Substitutions in an antibody Fv modelled against a monooxygenase

The target is an antibiotic biosynthesis monooxygenase from Rhodospirillaceae, possibly a single domain of it. The site combines a largely helical surface with neighbouring strands and loops. All structures and binding effects described here are computed rather than measured.

Target sequence: MFVAMNRFKVLADQAPAFEAIWRGREGRLGRQPGFLSFHLLRGPAAEGHVLYVSHACWRTEADFEAWAHSEAFAAAHRNGGQTRALLSEGPQFEGFTVVLTEGEDGSA

Starting design: VH: EVQLVESGGGLVQPGGSLRLSCAASGYTFTTRYMNWVRQAPGKGLEWVGWISTSDGKPTYAADFKRRFTFSLDTSKSTAYLQMNSLRAEDTAVYYCAKHEYLGWGGVWAIAVWGQGTLVTVSS VL: DIQLTQSPSSLSASVGDRVTITCSASQDILLYLNWYQQKPGKAPKVLIYFADILLSGVPSRFSGSGSGTDFTLTISSLQPEDFATYYCQQDRSYTLTFGQGTKVEIK

Computed backbone of the complex, before any changes:
């Protein structure tokens, strides 16, 4: 399992606008091969910004890479400029290979 | 910090062989590909190929497939370029370079480059 | 293989000028085009990725645009440190290619 995260430093007065763009976005990941889950996380406020993280789980890194090179990805991310103006700096990507999983009842 | 250091360049006669090394160091993070890119004196950048760091599978640009071989030693974080049957036109600076995920949903570019190693093929 | 053709091959401009470099692809590459700057004796460095995204720390006078087959790198107000050769590069396919380069000289 591969977890893709993008960290966004959103200008503090733009946090509602940032969330509205994500809630209104077209094209859900749920039909992509290997997609498992997506969350937009709101982190702590800091001086002048609020941290957000997009958190996406994929069955394999190859499934994520195939999505990241797809027409659907390109179409969804052409409007990255709409969110760019809401950030104090560009997003930072972090990718992780899952080495341990544990469910709510202790099951994997 | 992530660094790439090429070594093994030098003077070699036509028809000879040479093996280049690319030692990677720094904080460990996921990368899918190590690239080899060359630049002849006064010329543009030419992609030689890449090797997948996850499964060791190489992809070569068509002109290099028969004479050049990529390999990895993952225990040493080192990529290798074996060059055989060298010709005068293979004279170039050879870079190793890696993709990094740069943001915006995980798009990437060849963002980390070594300083290159010069290969001179001359009589 | 996807061929990338840059225009012009070289140009001269004055400090403060707007400089435009184009890159044409032989096939549709969507947004999978990157721009690199290379100064003499140095390794290339990425300026712009995914057609129009500026790498952190790159001056805002640099911008990219385009999609599909036609792409543009713009320097809005040329500075003396922008004297360099610029390359476009695609990674839409598993066989990567570079444009032939555009040398920018300061008058």
């Amino acid at each position: 399992m591969f977890v893709a995260m993008n960290r966004f430093k959103v200008l503090a007065d733009q946090a509602p606008a940032f969330e509205a763009i994500w809630r209104g976005r077209e094209g859900r990941l749920g039909r992509q091969p290997g997609f498992l889950s997506f969350h937009l996380l709101r982190g702590p406020a800091a001086e002048g910004h609020v941290l957000y993280v997009s958190h996406a789980c994929w069955r394999t890194e190859a499934d994520f890479e195939a999505w990241a090179h797809s027409e659907a990805f390109a179409a969804a991310h052409r409007n990255g400029g709409q969110t760019r103006a809401l950030l104090s700096e560009g997003p930072q990507f972090e990718g992780f290979t899952v080495v341990l999983t544990e469910g709510e009842d202790g099951s994997a | 910090e992530v660094q790439l250091v090429e070594s093994g360049g030098g003077l070699v006669q036509p028809g000879g062989s040479l093996r280049l090394s690319c030692a990677a160091s720094g904080y460990t993070f996921t990368t899918r590909y190590m690239n080899w890119v060359r630049q002849a004196p006064g010329k543009g950048l030419e992609w030689v190929g890449w090797i997948s760091t996850s499964d060791g599978k190489p992809t070569y640009a068509a002109d290099f497939k028969r004479r050049f071989t990529f390999s990895l030693d993952t225990s040493k974080s080192t990529a290798y370029l074996q060059m055989n049957s060298l010709r005068a036109e293979d004279t170039a600076v050879y870079y190793c370079a890696k993709h990094e995920y740069l943001g915006w949903g995980g798009v990437w570019a060849i963002a980390v480059w070594g300083q290159g190693t010069l290969v001179t093929v001359s009589s | 293989d996807i061929q990338l053709t840059q225009s012009p091959s070289s140009l001269s401009a004055s400090v403060g000028d707007r400089v435009t470099i184009t890159c044409s692809a032989s096939q549709d590459i969507l947004l999978y085009l990157n721009w690199y700057q290379q100064k003499p004796g140095k390794a290339p460095k990425v300026l712009i990725y995914f057609a129009d995204i500026l790498l952190s720390g790159v001056p805002s006078r640099f911008s990219g645009s385009g999609s599909g087959t036609d792409f543009t790198l713009t320097i809005s107000s040329l500075q003396p440190e922008d004297f360099a050769t610029y390359y476009c590069q695609q990674d839409r396919s598993y066989t990567l290619t570079f444009g032939q380069g555009t040398k920018v000289e300061i008058k």

Numbering is sequential along each chain. H: and L: mark the binder's heavy and light chains, and unprefixed residues belong to the target. The site spans Glu61 to Arg84, along with Phe2, Asn6, Phe8 and Pro91 to Phe93.

Trial 1 puts alanine in place of H:Arg32, which lies against Glu61 and forms a salt bridge with Glu65. Set against the starting design, the variant is predicted to be a far weaker binder. No reliable pose emerges, suggesting that this design depends on the arginine's positive charge beside the two glutamates.

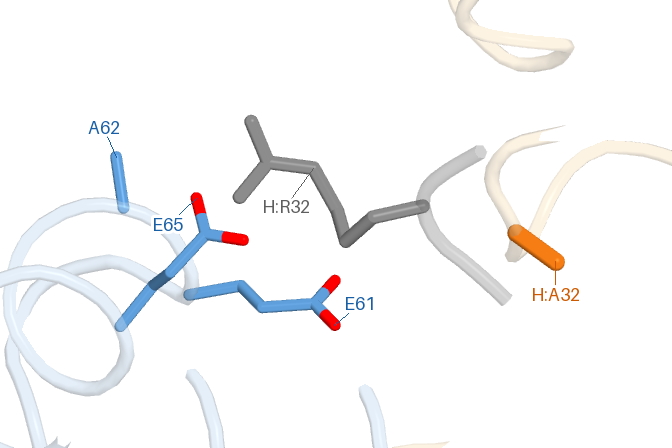
Alanine in place of H:Arg32, overlaid on the earlier pose near Glu61, Ala62 and Glu65, with the old side chain gray, the new one orange and target residues blue. Dashes in these pictures mark polar contacts in a single prediction; the text counts only contacts that most of the models share.

Trial 2 puts phenylalanine in place of H:Leu102, proline in place of H:Gly106 and glycine in place of L:Asp91. The old residues only graze the target, including Phe93, Phe64 and His69 respectively. The variant is expected to bind more weakly. H:Pro106 meets Phe64, Glu65 and Ala68, and the L:Gly91 backbone bonds to His69, but H:Gly105 loses its backbone hydrogen bond to Asn6. Proline may distort the CDR-H3 loop.

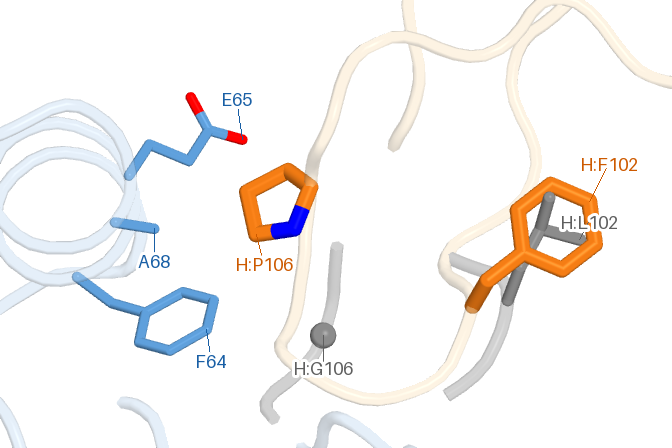
Proline at H:106 and phenylalanine at H:102, with Phe64, Glu65 and Ala68.

Trial 3 puts proline in place of H:Arg32 and phenylalanine in place of both H:Tyr33 and L:Tyr32. The first two bond to Glu65, and the third to the Ala68 and Ser70 backbone. Together they weaken the modelled association. L:Phe32 rests against His69, Phe73 and Ala74, but both polar links to Glu65 vanish, plausibly leaving its charge unpartnered.

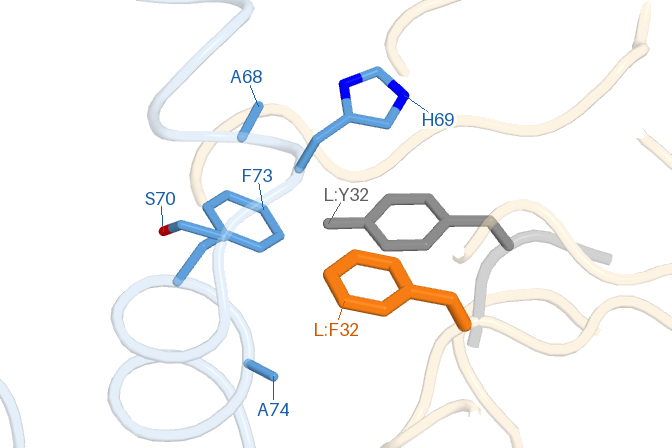
Phenylalanine at L:32, with Ala68, His69, Ser70, Phe73 and Ala74.

Trial 4 puts phenylalanine in place of H:Tyr33, isoleucine in place of H:Tyr101, serine in place of H:Leu102 and tyrosine in place of L:Ile53. H:Tyr33 bonds to Glu65, while H:Tyr101 bonds to Glu61 and covers Phe64 and Phe93; the others brush Phe93 and Arg84. The variant is predicted to bind worse. L:Tyr53 lies against Arg84, but H:Ile101 keeps only Phe93. Losing both hydroxyl bonds to the glutamates is a likely cost.

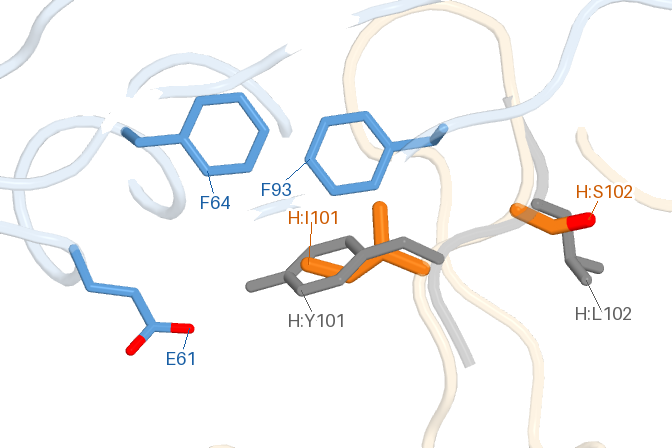
Isoleucine at H:101 and serine at H:102, with Glu61, Phe64 and Phe93.

Trial 5 puts arginine in place of H:Tyr33, a partner of Glu65, and alanine in place of H:Val107, which touches Phe73. The computed result is a loss of binding. Arginine could complement Glu65, but without a dependable pose the cause stays unclear.

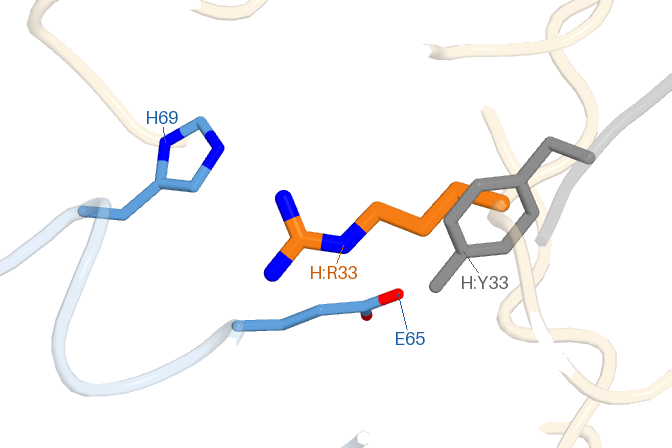
Arginine at H:33, with Glu65 and His69.

Trial 6 puts tyrosine in place of H:Arg32, asparagine in place of H:Gly106, threonine in place of L:Leu30 and phenylalanine in place of L:Leu31. The arginine pairs with Glu65, the glycine skims Phe64, and the leucines cover Glu71, Ala74 and Arg78. The variant is a far weaker predicted binder, with no settled pose. Removing the salt bridge could suffice, as in trial 1.

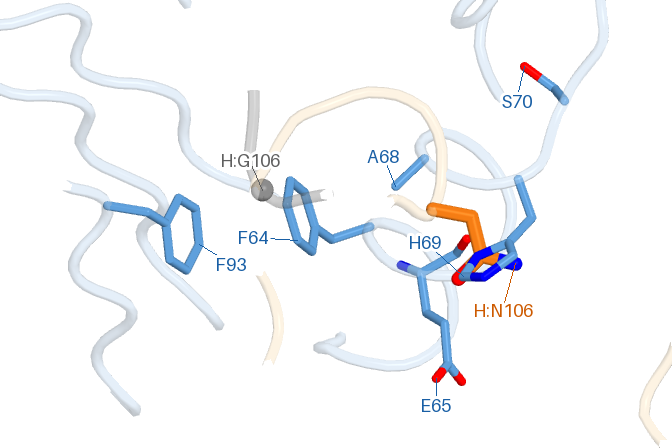
Asparagine at H:106, overlaid on the earlier pose near Phe64, Glu65, Ala68 and Phe93.

Trial 7 puts isoleucine in place of H:Thr30, aspartate in place of H:Tyr33, arginine in place of H:Gly103 and histidine in place of L:Tyr32. The threonine and glycine graze Glu61 and Asn6 respectively, and the tyrosines bond to Glu65 and the target backbone. The variant is expected to bind far more weakly. Its placement is uncertain, but aspartate might repel Glu65 and arginine might crowd the strands.

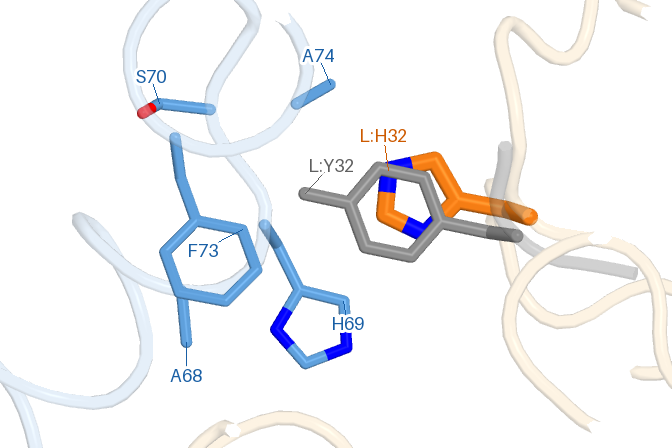
Histidine at L:32, overlaid on the earlier pose near Ala68, His69 and Ser70.

Trial 8 puts tryptophan in place of H:Tyr101, tyrosine in place of H:Gly106 and proline in place of L:Tyr32. The first two sit by Phe64 and Phe93, and the third against Ala68 and His69. The modelled association weakens greatly, and no pose is trustworthy. The larger rings may overfill the space around CDR-H3.

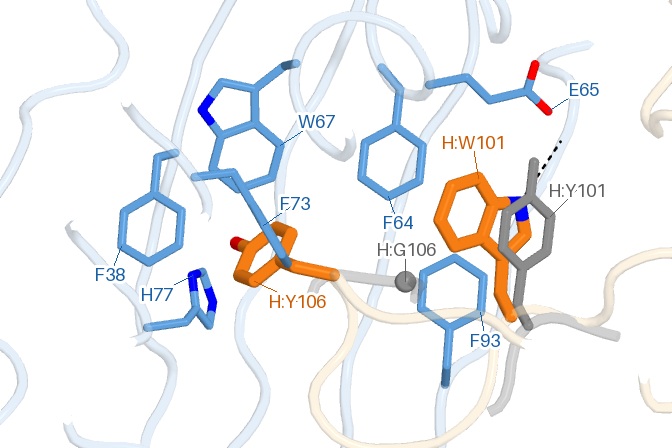
Tyrosine at H:106 and tryptophan at H:101, with Phe64, Trp67, Phe73 and Phe93.

Trial 9 puts isoleucine in place of H:Thr30, glycine in place of H:Arg32, proline in place of L:Leu30 and alanine in place of L:Ile53. The heavy-chain pair adjoin Glu61, L:Leu30 covers Glu71 and Ala74, and L:Ile53 brushes Arg84. Predicted binding is far worse, with no reliable pose. The arginine's salt bridge to Glu65 is again removed without replacement, a likely contributor.

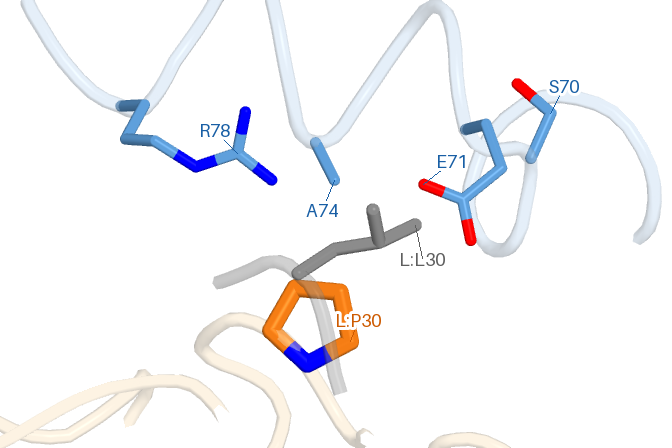
Proline at L:30, with Ser70, Glu71, Ala74 and Arg78.

Trial 10 puts threonine in place of H:Trp108, which lies against Glu65 and bonds to His69, and phenylalanine in place of L:Ile53, near Arg84. The computed result is an improvement, and both substitutions are carried forward. H:Thr108 makes no lasting contact and L:Phe53 only grazes His77 and Arg84, so the contacts do not explain the gain.

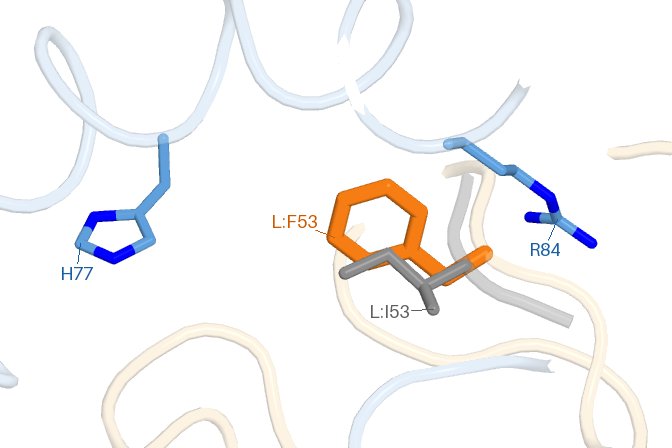
Phenylalanine at L:53, with His77 and Arg84.

Trial 11 puts alanine in place of H:Arg32, now salt-bridged to both Glu61 and Glu65, and arginine in place of H:Ser52, which is clear of the target. Against the best design so far, this is a weaker predicted binder. H:Arg52 pairs with Glu65 while H:Ala32 loses contact, so one salt bridge apparently cannot replace two.

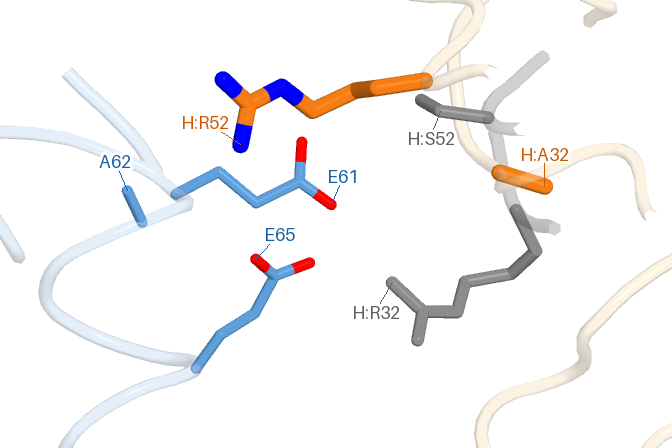
Alanine at H:32 and arginine at H:52, with Glu61, Ala62 and Glu65.

Trial 12 puts arginine in place of H:Tyr33, alanine in place of H:Val107, phenylalanine in place of L:Tyr32 and serine in place of L:Tyr94. The old residues contact Glu65, Phe73, the Ala68 to Ala74 stretch and His69 respectively. The variant is expected to bind more tightly, and all four are kept.

H:Arg33 forms a salt bridge with Glu65, and H:Ala107 still reaches Phe73. L:Phe32 gives up backbone hydrogen bonds but adds contact with Phe73. L:Ser94 leaves His69, which now bonds to H:Thr108, and H:Trp104 bonds to the His77 backbone. The heavy-chain pair fared worse in trial 5, so context matters; perhaps removing bulky H:Trp108 makes room for the arginine.

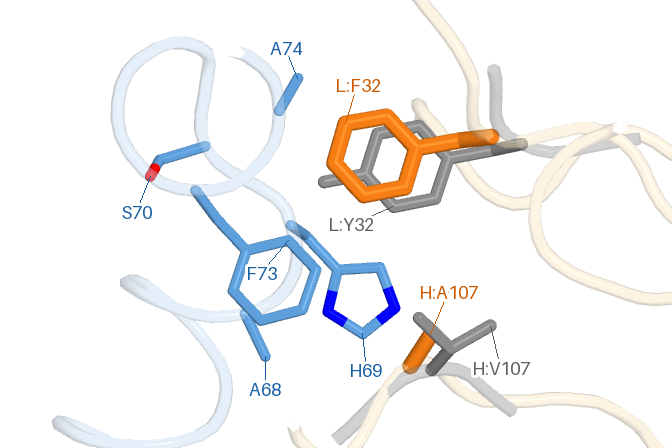
Phenylalanine at L:32 and alanine at H:107, with Ala68, His69, Ser70, Phe73 and Ala74.

Trial 13 puts alanine in place of H:Arg32, which now only skims Glu61, arginine in place of H:Ser52 and leucine in place of H:Thr53; neither of the latter two holds the target. The modelled association strengthens, and all three are retained. H:Arg52 meets Ala62 and pairs with Glu65, while the H:Ala32 backbone and H:Ser54 bond to Glu61. Unlike in trial 11, the old arginine has no salt bridge to lose, probably because H:Arg33 has taken over. H:Leu53 makes no lasting contact, but an indirect role remains possible.

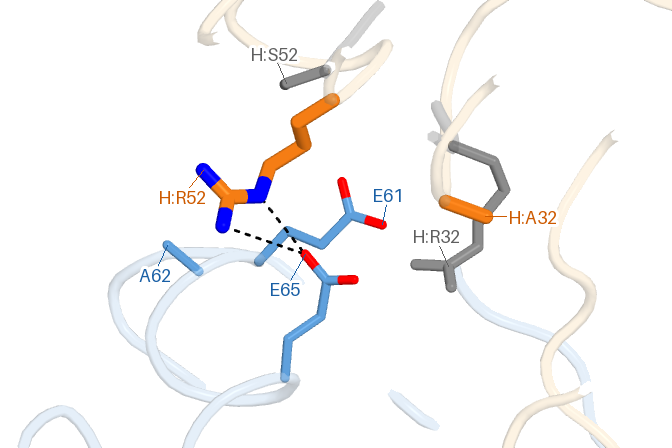
Arginine at H:52 and alanine at H:32, with Glu61, Ala62 and Glu65.

Trial 14 puts aspartate in place of H:Lys57, threonine in place of H:Pro58 and proline in place of L:Thr95, all without persistent target contacts. The variant is predicted to bind better and becomes the best design so far. The new residues also stay clear, but H:Gly105 gains a backbone bond to Asn6 and H:Thr108 settles against His69. The effect is presumably indirect, perhaps through loop shape.

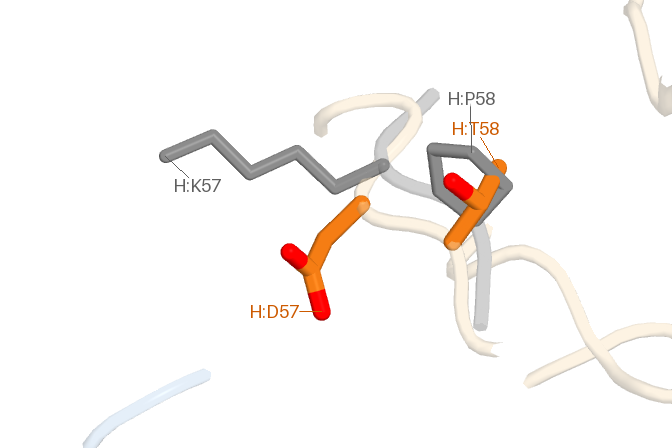
Aspartate at H:57 and threonine at H:58, with no target residue close enough to draw.

Trial 15 puts glycine in place of H:Tyr101, lysine in place of H:Gly105 and glutamate in place of H:Gly106. The tyrosine bonds to Glu61 and covers Phe2, Phe64 and Phe93, H:Gly105 bonds to Asn6, and H:Gly106 grazes Phe64. The computed result is a large loss of binding. H:Lys105 turns to His77, and H:Glu106 lies among Phe64, Trp67 and Phe93. Burying a charge among aromatics while losing the tyrosine and the Asn6 bond probably explains this.

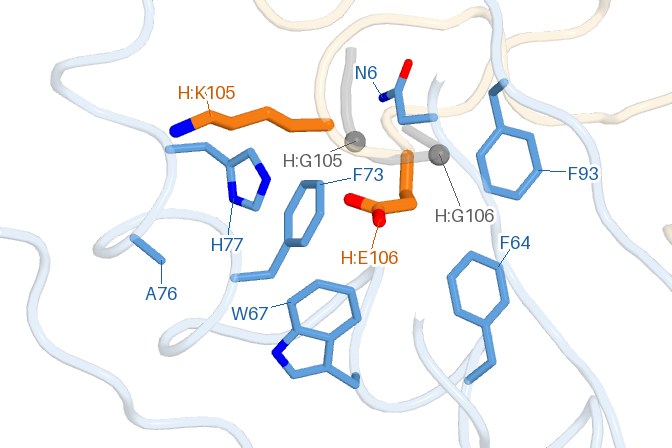
Glutamate at H:106 and lysine at H:105, with Asn6, Phe64, Trp67, His77 and Phe93.

Trial 16 puts tryptophan in place of L:Phe53, which rests against Arg84. The variant is a stronger predicted binder, and the substitution is kept. The larger ring spans Gly80, Arg84 and Pro91, the L:Asp52 backbone bonds to Arg84, and H:Trp104 trades Pro91 for Phe8. The benefit belongs to this single substitution and likely reflects broader surface coverage.

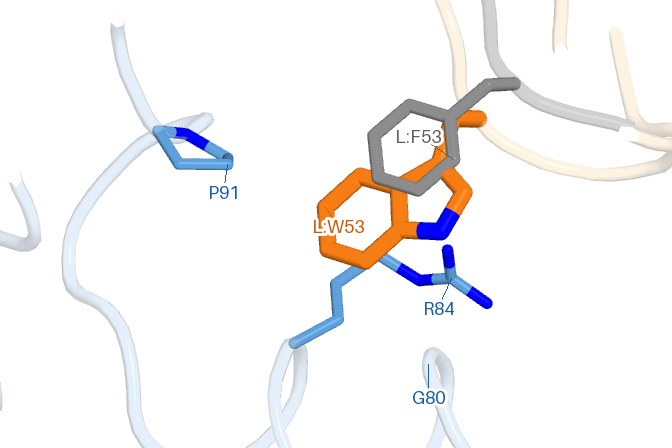
Tryptophan at L:53, with Gly80, Arg84 and Pro91.

The trial 16 variant is the best overall, with a confidently modelled interface and far better predicted binding than the start.

Final design: VH: EVQLVESGGGLVQPGGSLRLSCAASGYTFTTARMNWVRQAPGKGLEWVGWIRLSDGDTTYAADFKRRFTFSLDTSKSTAYLQMNSLRAEDTAVYYCAKHEYLGWGGATAIAVWGQGTLVTVSS VL: DIQLTQSPSSLSASVGDRVTITCSASQDILLFLNWYQQKPGKAPKVLIYFADWLLSGVPSRFSGSGSGTDFTLTISSLQPEDFATYYCQQDRSSPLTFGQGTKVEIK

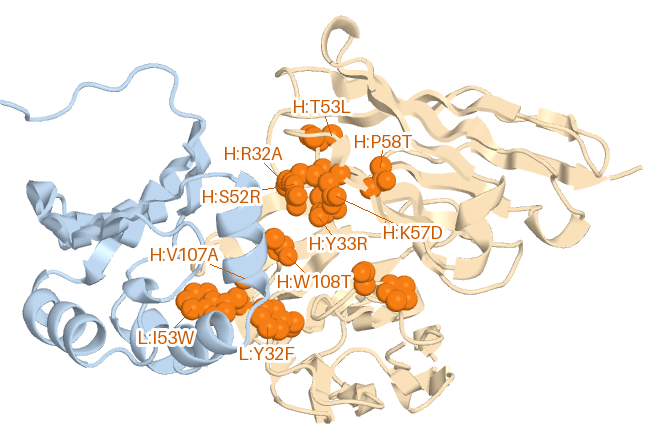
The final complex, with the target pale blue, the binder pale orange and side chains that differ from the start as orange spheres.

The predictions favor positive charge at Glu65, supplied here by H:Arg33 and H:Arg52, and hydrogen-bond donors at Glu61, including H:Tyr101, whose ring also covers Phe64 and Phe93. They favor a compact CDR-H3, with glycines at H:103, H:105 and H:106, backbone bonds to Asn6, and H:Trp104 against Phe8 and His77. Small residues at H:107 and H:108 suffice at Phe73 and His69. On the light chain, aromatics at L:32 and L:50 flank Phe73, and tryptophan at L:53 covers Arg84 and Pro91, its best-isolated gain.

The predictions disfavor leaving Glu65 without a positive partner. Replacing H:Tyr101 or enlarging the CDR-H3 glycines also appears unfavorable, although those substitutions are only tested in combinations.